# Fitting a minibinder to a PIN domain

The surface this binder covers is a patch of greasy side chains, mostly on helices, bordered by charged residues and loops. It belongs to a PIN domain-containing protein from an unclassified Candidatus Methanoperedens.

Target sequence: MLQFLVDANVFVAAIKNPEKKARTLDLILELVSSEEIRLVGNDLLLLEFKKYSEKFQSDMALHLLKLLRDKMTIVELDADYIKNCIKYFPKNEIVDIVHAATCLQENSILITNDKHFDKISQNKIIEVWSISEAIENLL

Starting binder, 87 residues: DESLYEKVKKALKKLEKKRNGNIIVKILLAFFESIEDFDDEDDLEELYEALSDDDDNLKRIVEIISRLKGGNDDDFEALFELAEEEQ

The two are predicted to dock like this:
Amino acid sequence: MLQFLVDANVFVAAIKNPEKKARTLDLILELVSSEEIRLVGNDLLLLEFKKYSEKFQSDMALHLLKLLRDKMTIVELDADYIKNCIKYFPKNEIVDIVHAATCLQENSILITNDKHFDKISQNKIIEVWSISEAIENLL
Amino acid sequence: DESLYEKVKKALKKLEKKRNGNIIVKILLAFFESIEDFDDEDDLEELYEALSDDDDNLKRIVEIISRLKGGNDDDFEALFELAEEEQ
């Protein structure tokens, strides 16, 4: 069973410009609908999704939020994984560190276009797929 | 014999156990343990006092650790917001 954490920027990409990002929307729909896929997350990720759904105020954003929340398992994150990830983020990006730590603990693939994860991915600590890579691999 | 650093670390671990898996406290503990150089013992004393306070002001503790780590407020914004929801 494939396990993923979907970074909030994937959600934002799908709802910000749906005409140009139809494939990103298709990716999210595949991630939430497939019985062969598990989604994992953390309390910070839930907070991010909630804030962006309120910011964009669209029926699509609200429905995608609900689908993601229903599919996502919120994990109890061990502080040791957070500590082990900090050194790969020299500007102390808290949210990114927590998402990376969640993926490390749960042995999950992170889907994101955020270049802040380049160092931790290059060191092979976690596996990171861009949105384009996720589309290619899953659709 | 016990340094101020070790007293703070123990206080953070006690808070983590008391809050039963609270992600804010786990983040705070991880960042505190990542600090390699404590040039300003006044901030460490301030942190110990905040952790000893009966009201457990998470926002204050987040602010102090952010300063100790050398981050700015934007780097810790999500943590501040989550701490607000816990109050």
């Amino acid at each position: 069973m494939l396990q993923f954490l979907v970074d909030a920027n994937v959600f934002v990409a799908a709802i910000k410009n749906p005409e140009k990002k139809a494939r990103t929307l298709d990716l999210i729909l595949e991630l939430v609908s497939s019985e062969e896929i598990r989604l994992v997350g953390n309390d910070l990720l839930l907070l991010e999704f909630k804030k962006y759904s309120e910011k964009f105020q669209s029926d699509m954003a609200l429905h995608l939020l609900k689908l993601l929340r229903d599919k996502m398992t919120i994990v109890e994150l061990d502080a040791d994984y957070i500590k082990n990830c900090i050194k790969y983020f020299p500007k102390n990006e808290i949210v990114d560190i927590v998402h990376a730590a969640t993926c490390l603990q749960e042995n999950s693939i992170l889907i994101t276009n955020d270049k802040h994860f380049d160092k931790i991915s290059q060191n092979k600590i976690i596996e990171v797929w861009s949105i384009s890579e996720a589309i290619e691999n899953l659709l | 014999d016990e340094s101020l650093y070790e007293k703070v670390k123990k206080a953070l671990k006690k808070l983590e156990k008391k809050r039963n898996g609270n992600i804010i406290v786990k983040i705070l503990l991880a960042f505190f343990e990542s600090i390699e150089d404590f040039d300003d013992e006044d901030d460490l004393e301030e942190l110990y006092e905040a952790l000893s306070d009966d009201d457990d002001n998470l926002k204050r503790i987040v602010e102090i650790i952010s300063r100790l780590k050398g981050g700015n407020d934007d780097d810790f914004e999500a943590l501040f917001e989550l701490a607000e929801e816990e109050q």

The binder's helix 2 lies across the target's A79, I82, K83 and I86 and reaches I94 and V98, while its helix 5 meets the target's L44, L47, K51 and I94. Every structure and every effect on binding described here comes from computation, not experiment. Each variant is built on the best design so far, called the template, and edits always name binder residues.

## 1. A78M

Can you tell whether A78M damages the interface? No, it likely benefits binding. On helix 5, alanine only grazes the target's V95, whereas methionine rests against both L44 and V95. The longer nonpolar side chain probably fills space that alanine leaves empty. This variant becomes the template.

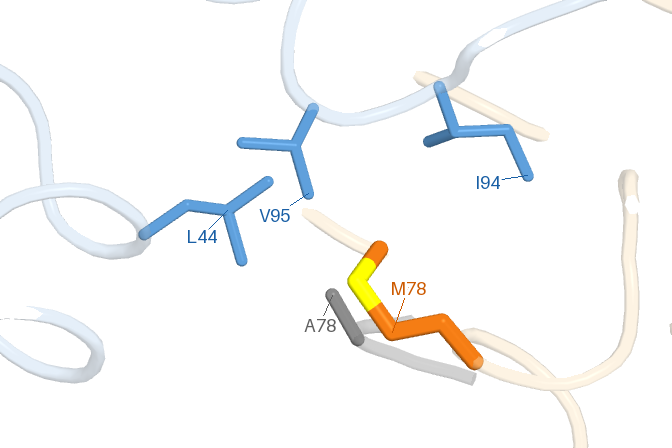
A78M near the target's L44, I94 and V95, with the old side chain gray, the new one orange and target residues blue. Here and below, any dashes link polar atoms that lie close in one sampled model; the text goes by what most predictions agree on, which may be fewer bonds.

## 2. A30K+F76M

Assuming A30K+F76M were built, would it beat the template? Probably not; it is predicted to fall far short. In the template, A30 on helix 2 sits against the target's I82 and K83, and F76 on helix 5 against I94. The variant cannot be placed reliably, so its contacts are unknown. Lysine may crowd the site or repel K83, but either edit could be responsible.

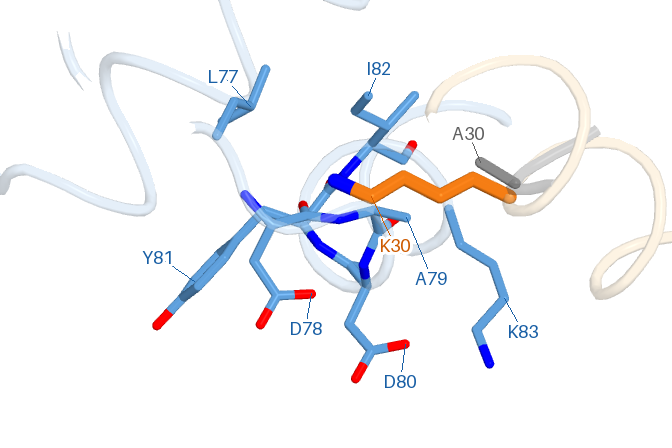
A30K near the target's A79, I82 and K83, with the variant laid onto the template's pose.

## 3. M78F

So if we introduce M78F, does binding go down? No, it is predicted to go up. Phenylalanine meets the same target residues as methionine, L44 and V95, while the binder's L79 loses touch with I94. The contacts alone do not explain the gain, though a broad, rigid ring may cover this surface better. M78F is carried forward.

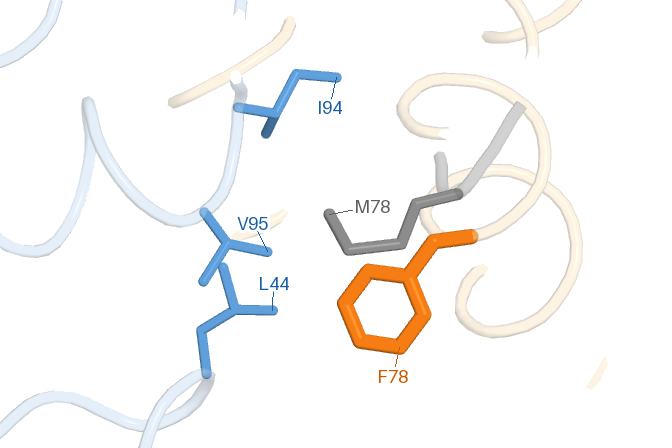
M78F beside the target's L44, I94 and V95.

## 4. F76W

Does F76W harm the interface? No, binding likely improves. Either ring leans on the target's I94, but with tryptophan the binder's neighboring D75 leaves E93 and settles against V95, hydrogen bonding to its backbone. The benefit may come partly from this shift. F76W joins the template.

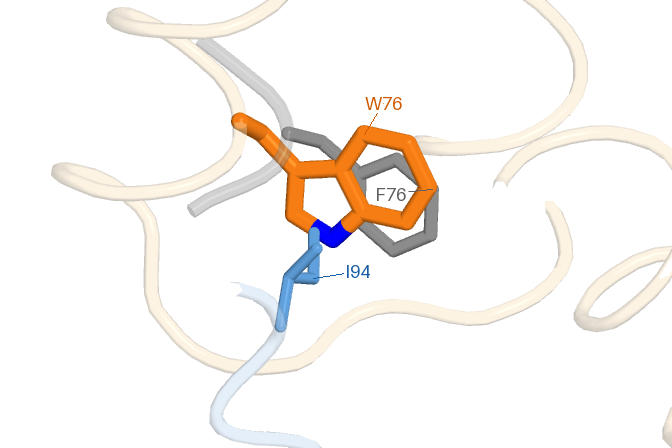
F76W beside the target's I94.

## 5. A30P

Would an A30P variant outdo the template? Probably not; it is expected to be far weaker. Proline keeps alanine's contacts with the target's I82 and K83 and adds A79. However, the binder's I23 and K26 stop resting against L77, and its F31 leaves N92. Proline lacks the backbone NH a helix relies on, so it may distort helix 2 as well as crowd the site.

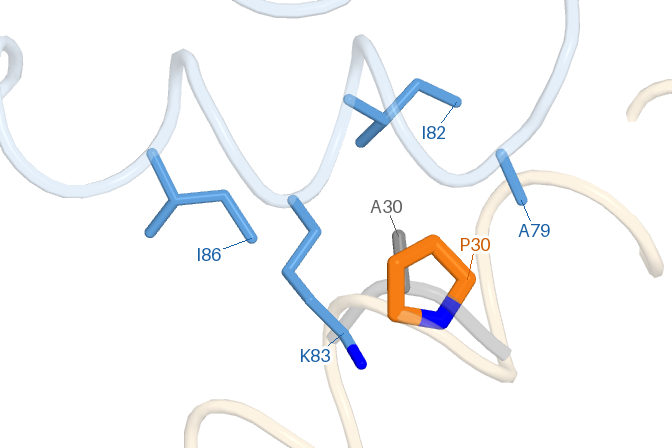
A30P among the target's A79, I82, K83 and I86.

## 6. F31M+F78W

If we make F31M+F78W, does binding drop? No, it is expected to rise. On helix 5, the template's F78 now touches the target's L44, E48 and V95, and tryptophan extends that reach to L47. On helix 2, methionine keeps F31's contacts with I86 and I94 but gives up N92 and I97, and the binder's K69 also leaves N92. The larger ring is a plausible source of the gain, but this variant cannot divide the credit. Both edits enter the template.

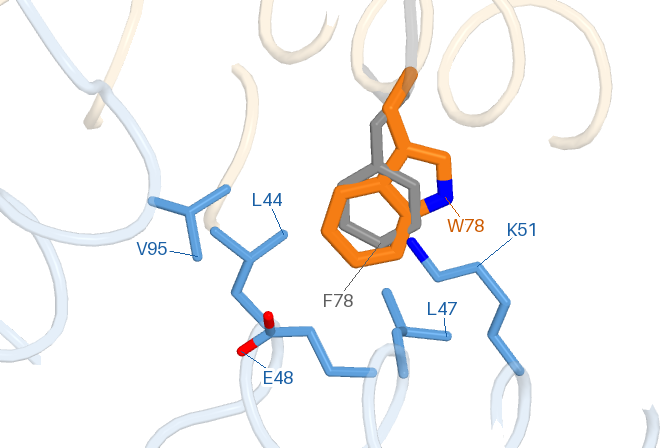
F78W among the target's L44, L47, E48, K51 and V95.

## 7. N20P+E85I

Can you say whether N20P+E85I damages the interface? Yes, binding likely suffers badly. The binder's loop residue N20 only brushes the target's E76, and proline makes no lasting contact. On helix 5, E85 has no regular partner, and isoleucine just skims L47.

Elsewhere, the binder's K26 loses its salt bridge to E76 and its hydrogen bond to L77's backbone, and its I27 leaves I94. New contacts, including a salt bridge from the binder's E81 to K51, apparently do not compensate. Neither edit can be singled out.

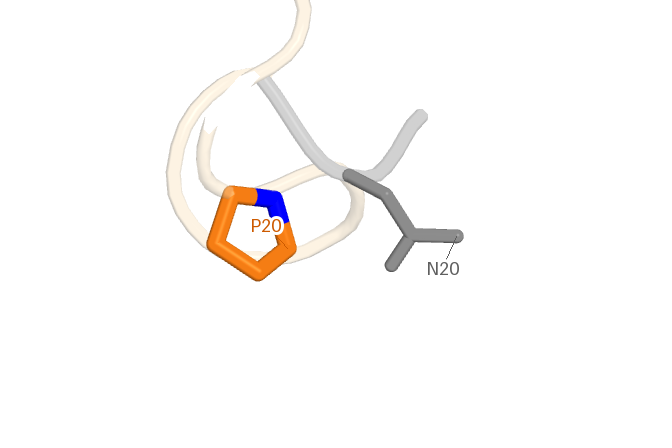
N20P, with no target residue close enough to be drawn.

## 8. D75W

Supposing D75W were built, would it be expected to bind better than the template? No, it is predicted to trail by a wide margin. D75, on helix 5, lies against the target's I94 and V95 and hydrogen bonds to the backbone of both. Tryptophan touches both and adds E93, but loses those bonds. Aspartate is well suited to exposed NH groups at the start of a helix, which probably explains why added bulk is a poor substitute.

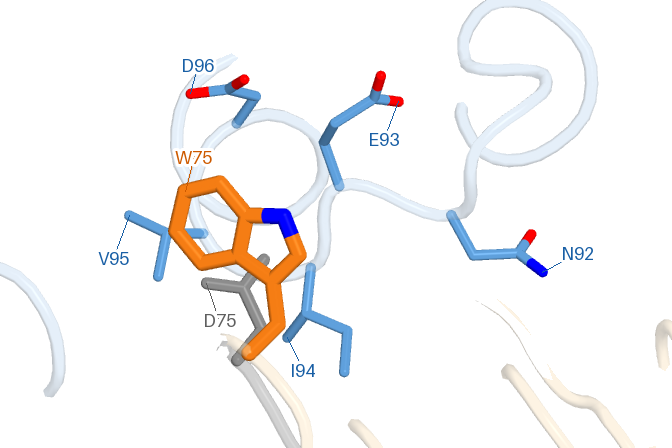
D75W beside the target's N92, E93, I94, V95 and D96.

## 9. K26Q

So does K26Q bring binding down? No, it is predicted to hold about steady. On helix 2, lysine forms a salt bridge with the target's E76, hydrogen bonds to L77's backbone and touches L77 and A79. Glutamine keeps only A79 but hydrogen bonds to its backbone, and the binder's L29 and A30 also reach A79. One polar arrangement seems to replace another. The template keeps K26.

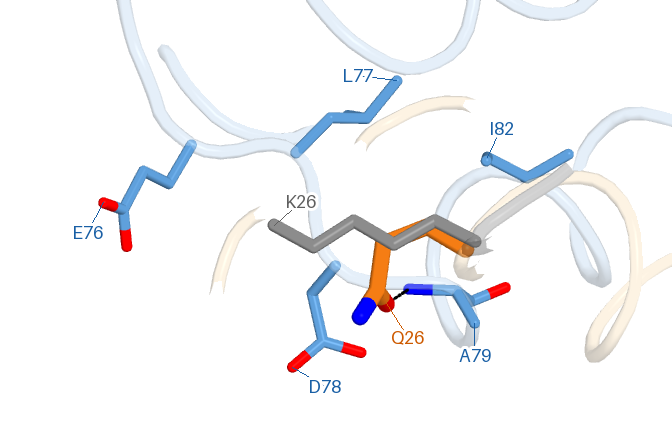
K26Q near the target's E76, L77, D78, A79 and I82.

## 10. E33Y+D75L

Does E33Y+D75L hurt the interface? Yes, binding likely suffers severely. The template's E33, on helix 2, forms a salt bridge with the target's K83, although it also lies near the like-charged D80. Tyrosine removes that charge, and leucine cannot make D75's hydrogen bonds to I94 and V95. No dependable bound arrangement emerges. The result echoes D75W, but each edit's share is unknown.

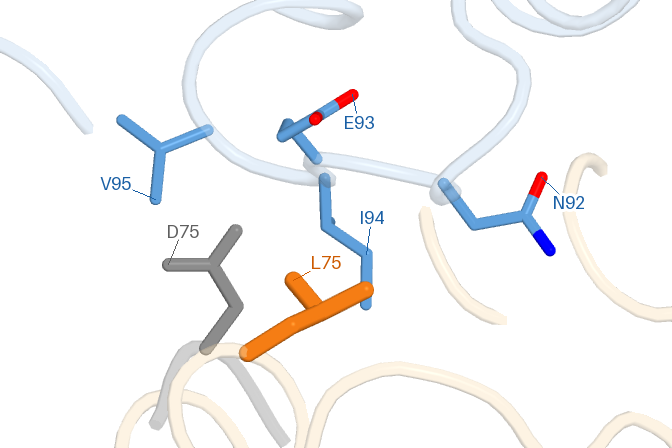
D75L near the target's N92, E93, I94 and V95, with the variant laid onto the template's pose.

## 11. I23L

Would I23L beat the template? Probably not; it is expected to fall short. On helix 2, isoleucine touches the target's D43, while leucine also reaches N42, L44, L77 and V98. Helix 5 gains contacts too. Yet the binder's K26 loses its bonds to E76 and L77, and its I27 leaves I94. Leucine's different branching may nudge helix 2 out of its preferred seat.

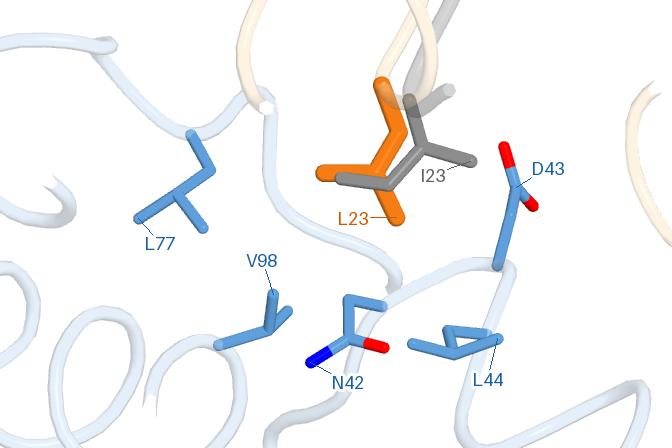
I23L among the target's N42, D43, L44, L77 and V98.

## 12. W78M

If we introduce W78M, does binding go down? Yes, it is predicted to drop sharply. Methionine retains the target's L47 and E48 but loses L44 and V95. Helix 2 contacts also shift, breaking the salt bridge from the binder's K26 to E76. Methionine improves on alanine here, but seems too slender to span what tryptophan covers. This single edit supports a real role for W78.

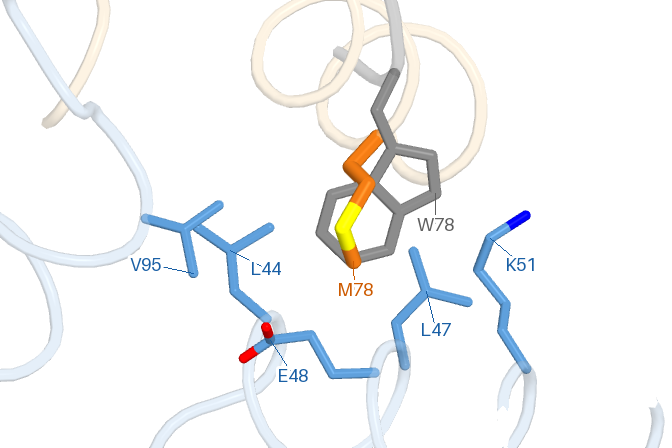
W78M among the target's L44, L47, E48, K51 and V95.

## 13. G71L

Can you tell whether G71L damages the interface? Yes, binding likely suffers greatly. G71, in the loop before helix 5, lightly touches the target's K91 and N92. Leucine presses against N92, but the binder's N72 loses its backbone-to-backbone hydrogen bond with K91, and its D75 loses hold of V95. Glycine may permit a loop shape that larger residues disfavor.

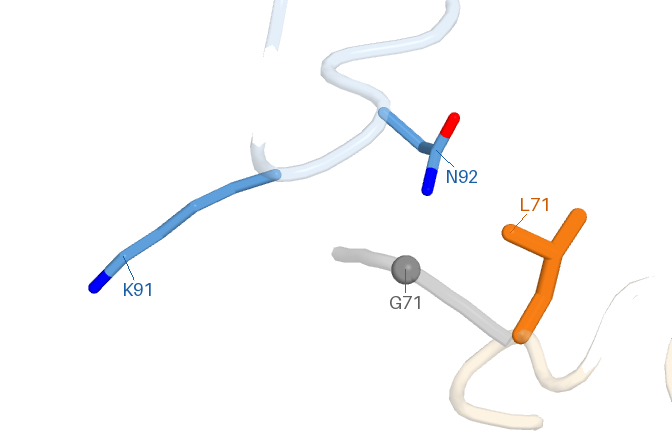
G71L beside the target's K91 and N92.

## 14. G71F

Assuming G71F were built, would it surpass the template? Probably not; it is predicted to be weaker, though by less than G71L. The ring reaches the target's N92 and I94 in place of glycine's light touch on K91 and N92. The binder's N72 again loses its bond to K91, but D75 keeps its hold, which may explain the smaller penalty.

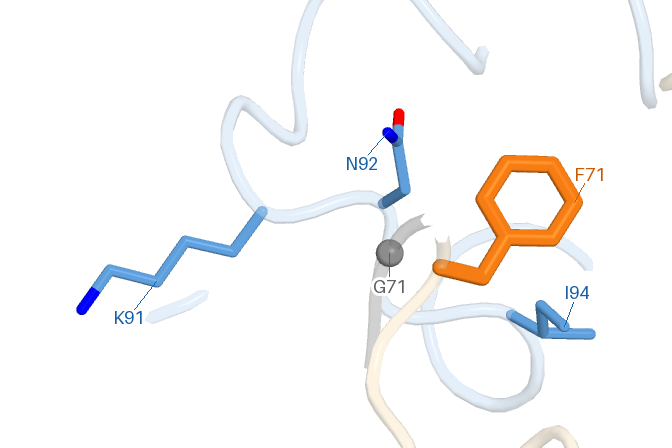
G71F beside the target's K91, N92 and I94.

## 15. A30Q

So if we try A30Q, does binding fall? Yes, a large drop is expected. Glutamine touches the target's A79 and I82 but loses alanine's contact with K83. The binder's E33 also stops resting against K83, and its M31 leaves I94. Together with the other variants at position 30, this suggests that helix 2 lies too close to the target here for a larger side chain.

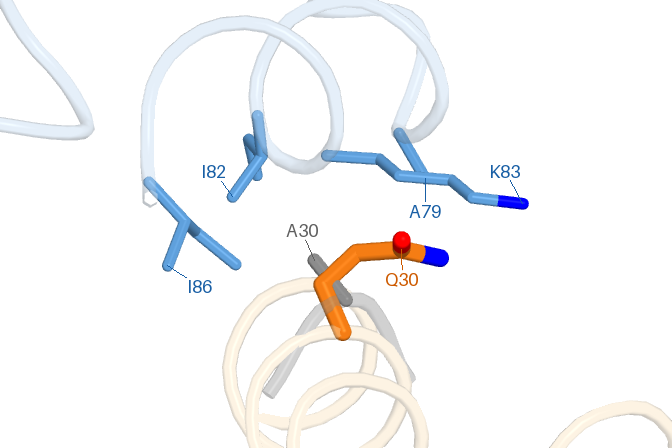
A30Q among the target's A79, I82, K83 and I86.

## 16. S34W

Does S34W weaken the interface? Yes, binding likely suffers heavily. Serine, on helix 2, rests against the target's I86, and tryptophan adds K87. Farther away, the binder's N72 loses its bond to K91, and its D75 approaches the like-charged E93. The bulky ring may tilt the binder out of position.

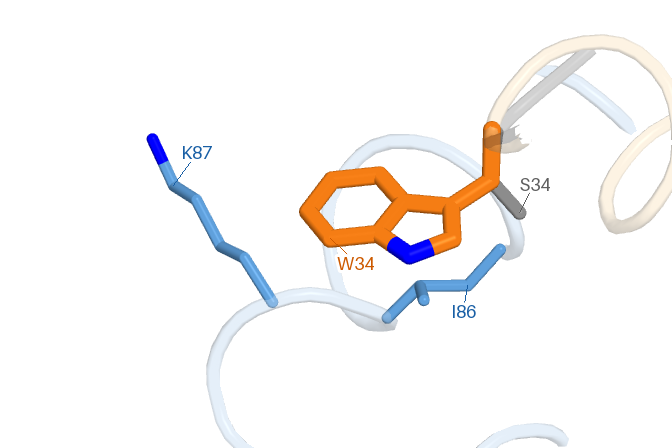
S34W beside the target's I86 and K87.

## 17. L79M

Is L79M predicted to bind better than the template? No, the two are expected to be about even. On helix 5, leucine touches the target's I94, and methionine keeps that contact while adding L44. Either nonpolar side chain appears adequate, and the template keeps L79.

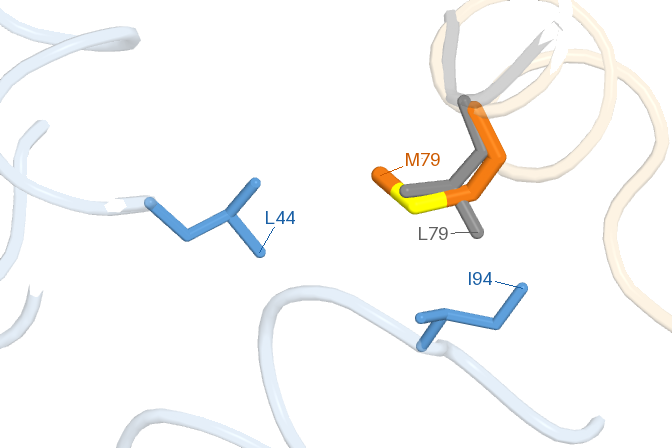
L79M beside the target's L44 and I94.

## What the target wants

The best design is variant 6, which differs from the start by F31M+F76W+A78W. It is predicted to bind far better, with a confidently modelled interface.

Final binder: DESLYEKVKKALKKLEKKRNGNIIVKILLAMFESIEDFDDEDDLEELYEALSDDDDNLKRIVEIISRLKGGNDDDWEWLFELAEEEQ

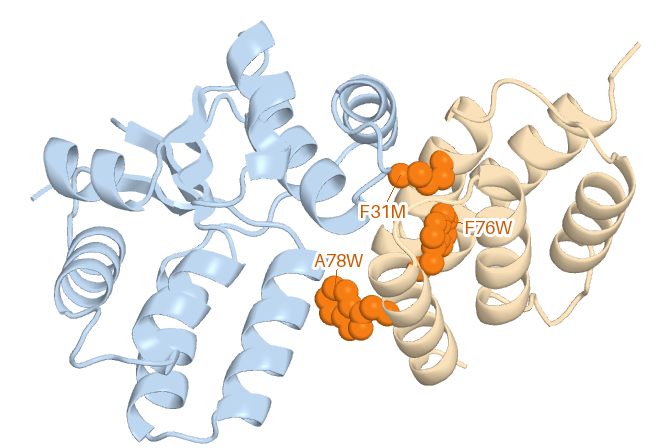
The final complex, with the target pale blue, the binder pale orange and side chains that differ from the start as orange spheres.

On the binder's helix 5, the predictions favor large aromatics: W78 across the target's L44, L47, E48 and V95, and W76 against I94. Binder position 79 accepts leucine or methionine, and L82 covers the target's L47. Nearby, polar bonds to the target's backbone appear to matter, so the predictions favor keeping the binder's D75 for I94 and V95, and its G71 beside the bond from N72 to K91.

On helix 2, they favor small side chains at A30 and S34, facing the target's I82, K83 and I86, and isoleucine over leucine at 23. The binder's I27 and M31 supply nonpolar contact with I94, and its E33 pairs with K83, though none of these is tested alone. Binder position 26 accepts lysine or glutamine, each hydrogen bonding to the target's backbone.

The predictions argue against proline at binder position 30, bulk at 30, 34 or 71, shrinking W78, and trading D75's hydrogen bonds for a greasy side chain. Extra contact seems to pay only when the rest of the interface stays seated.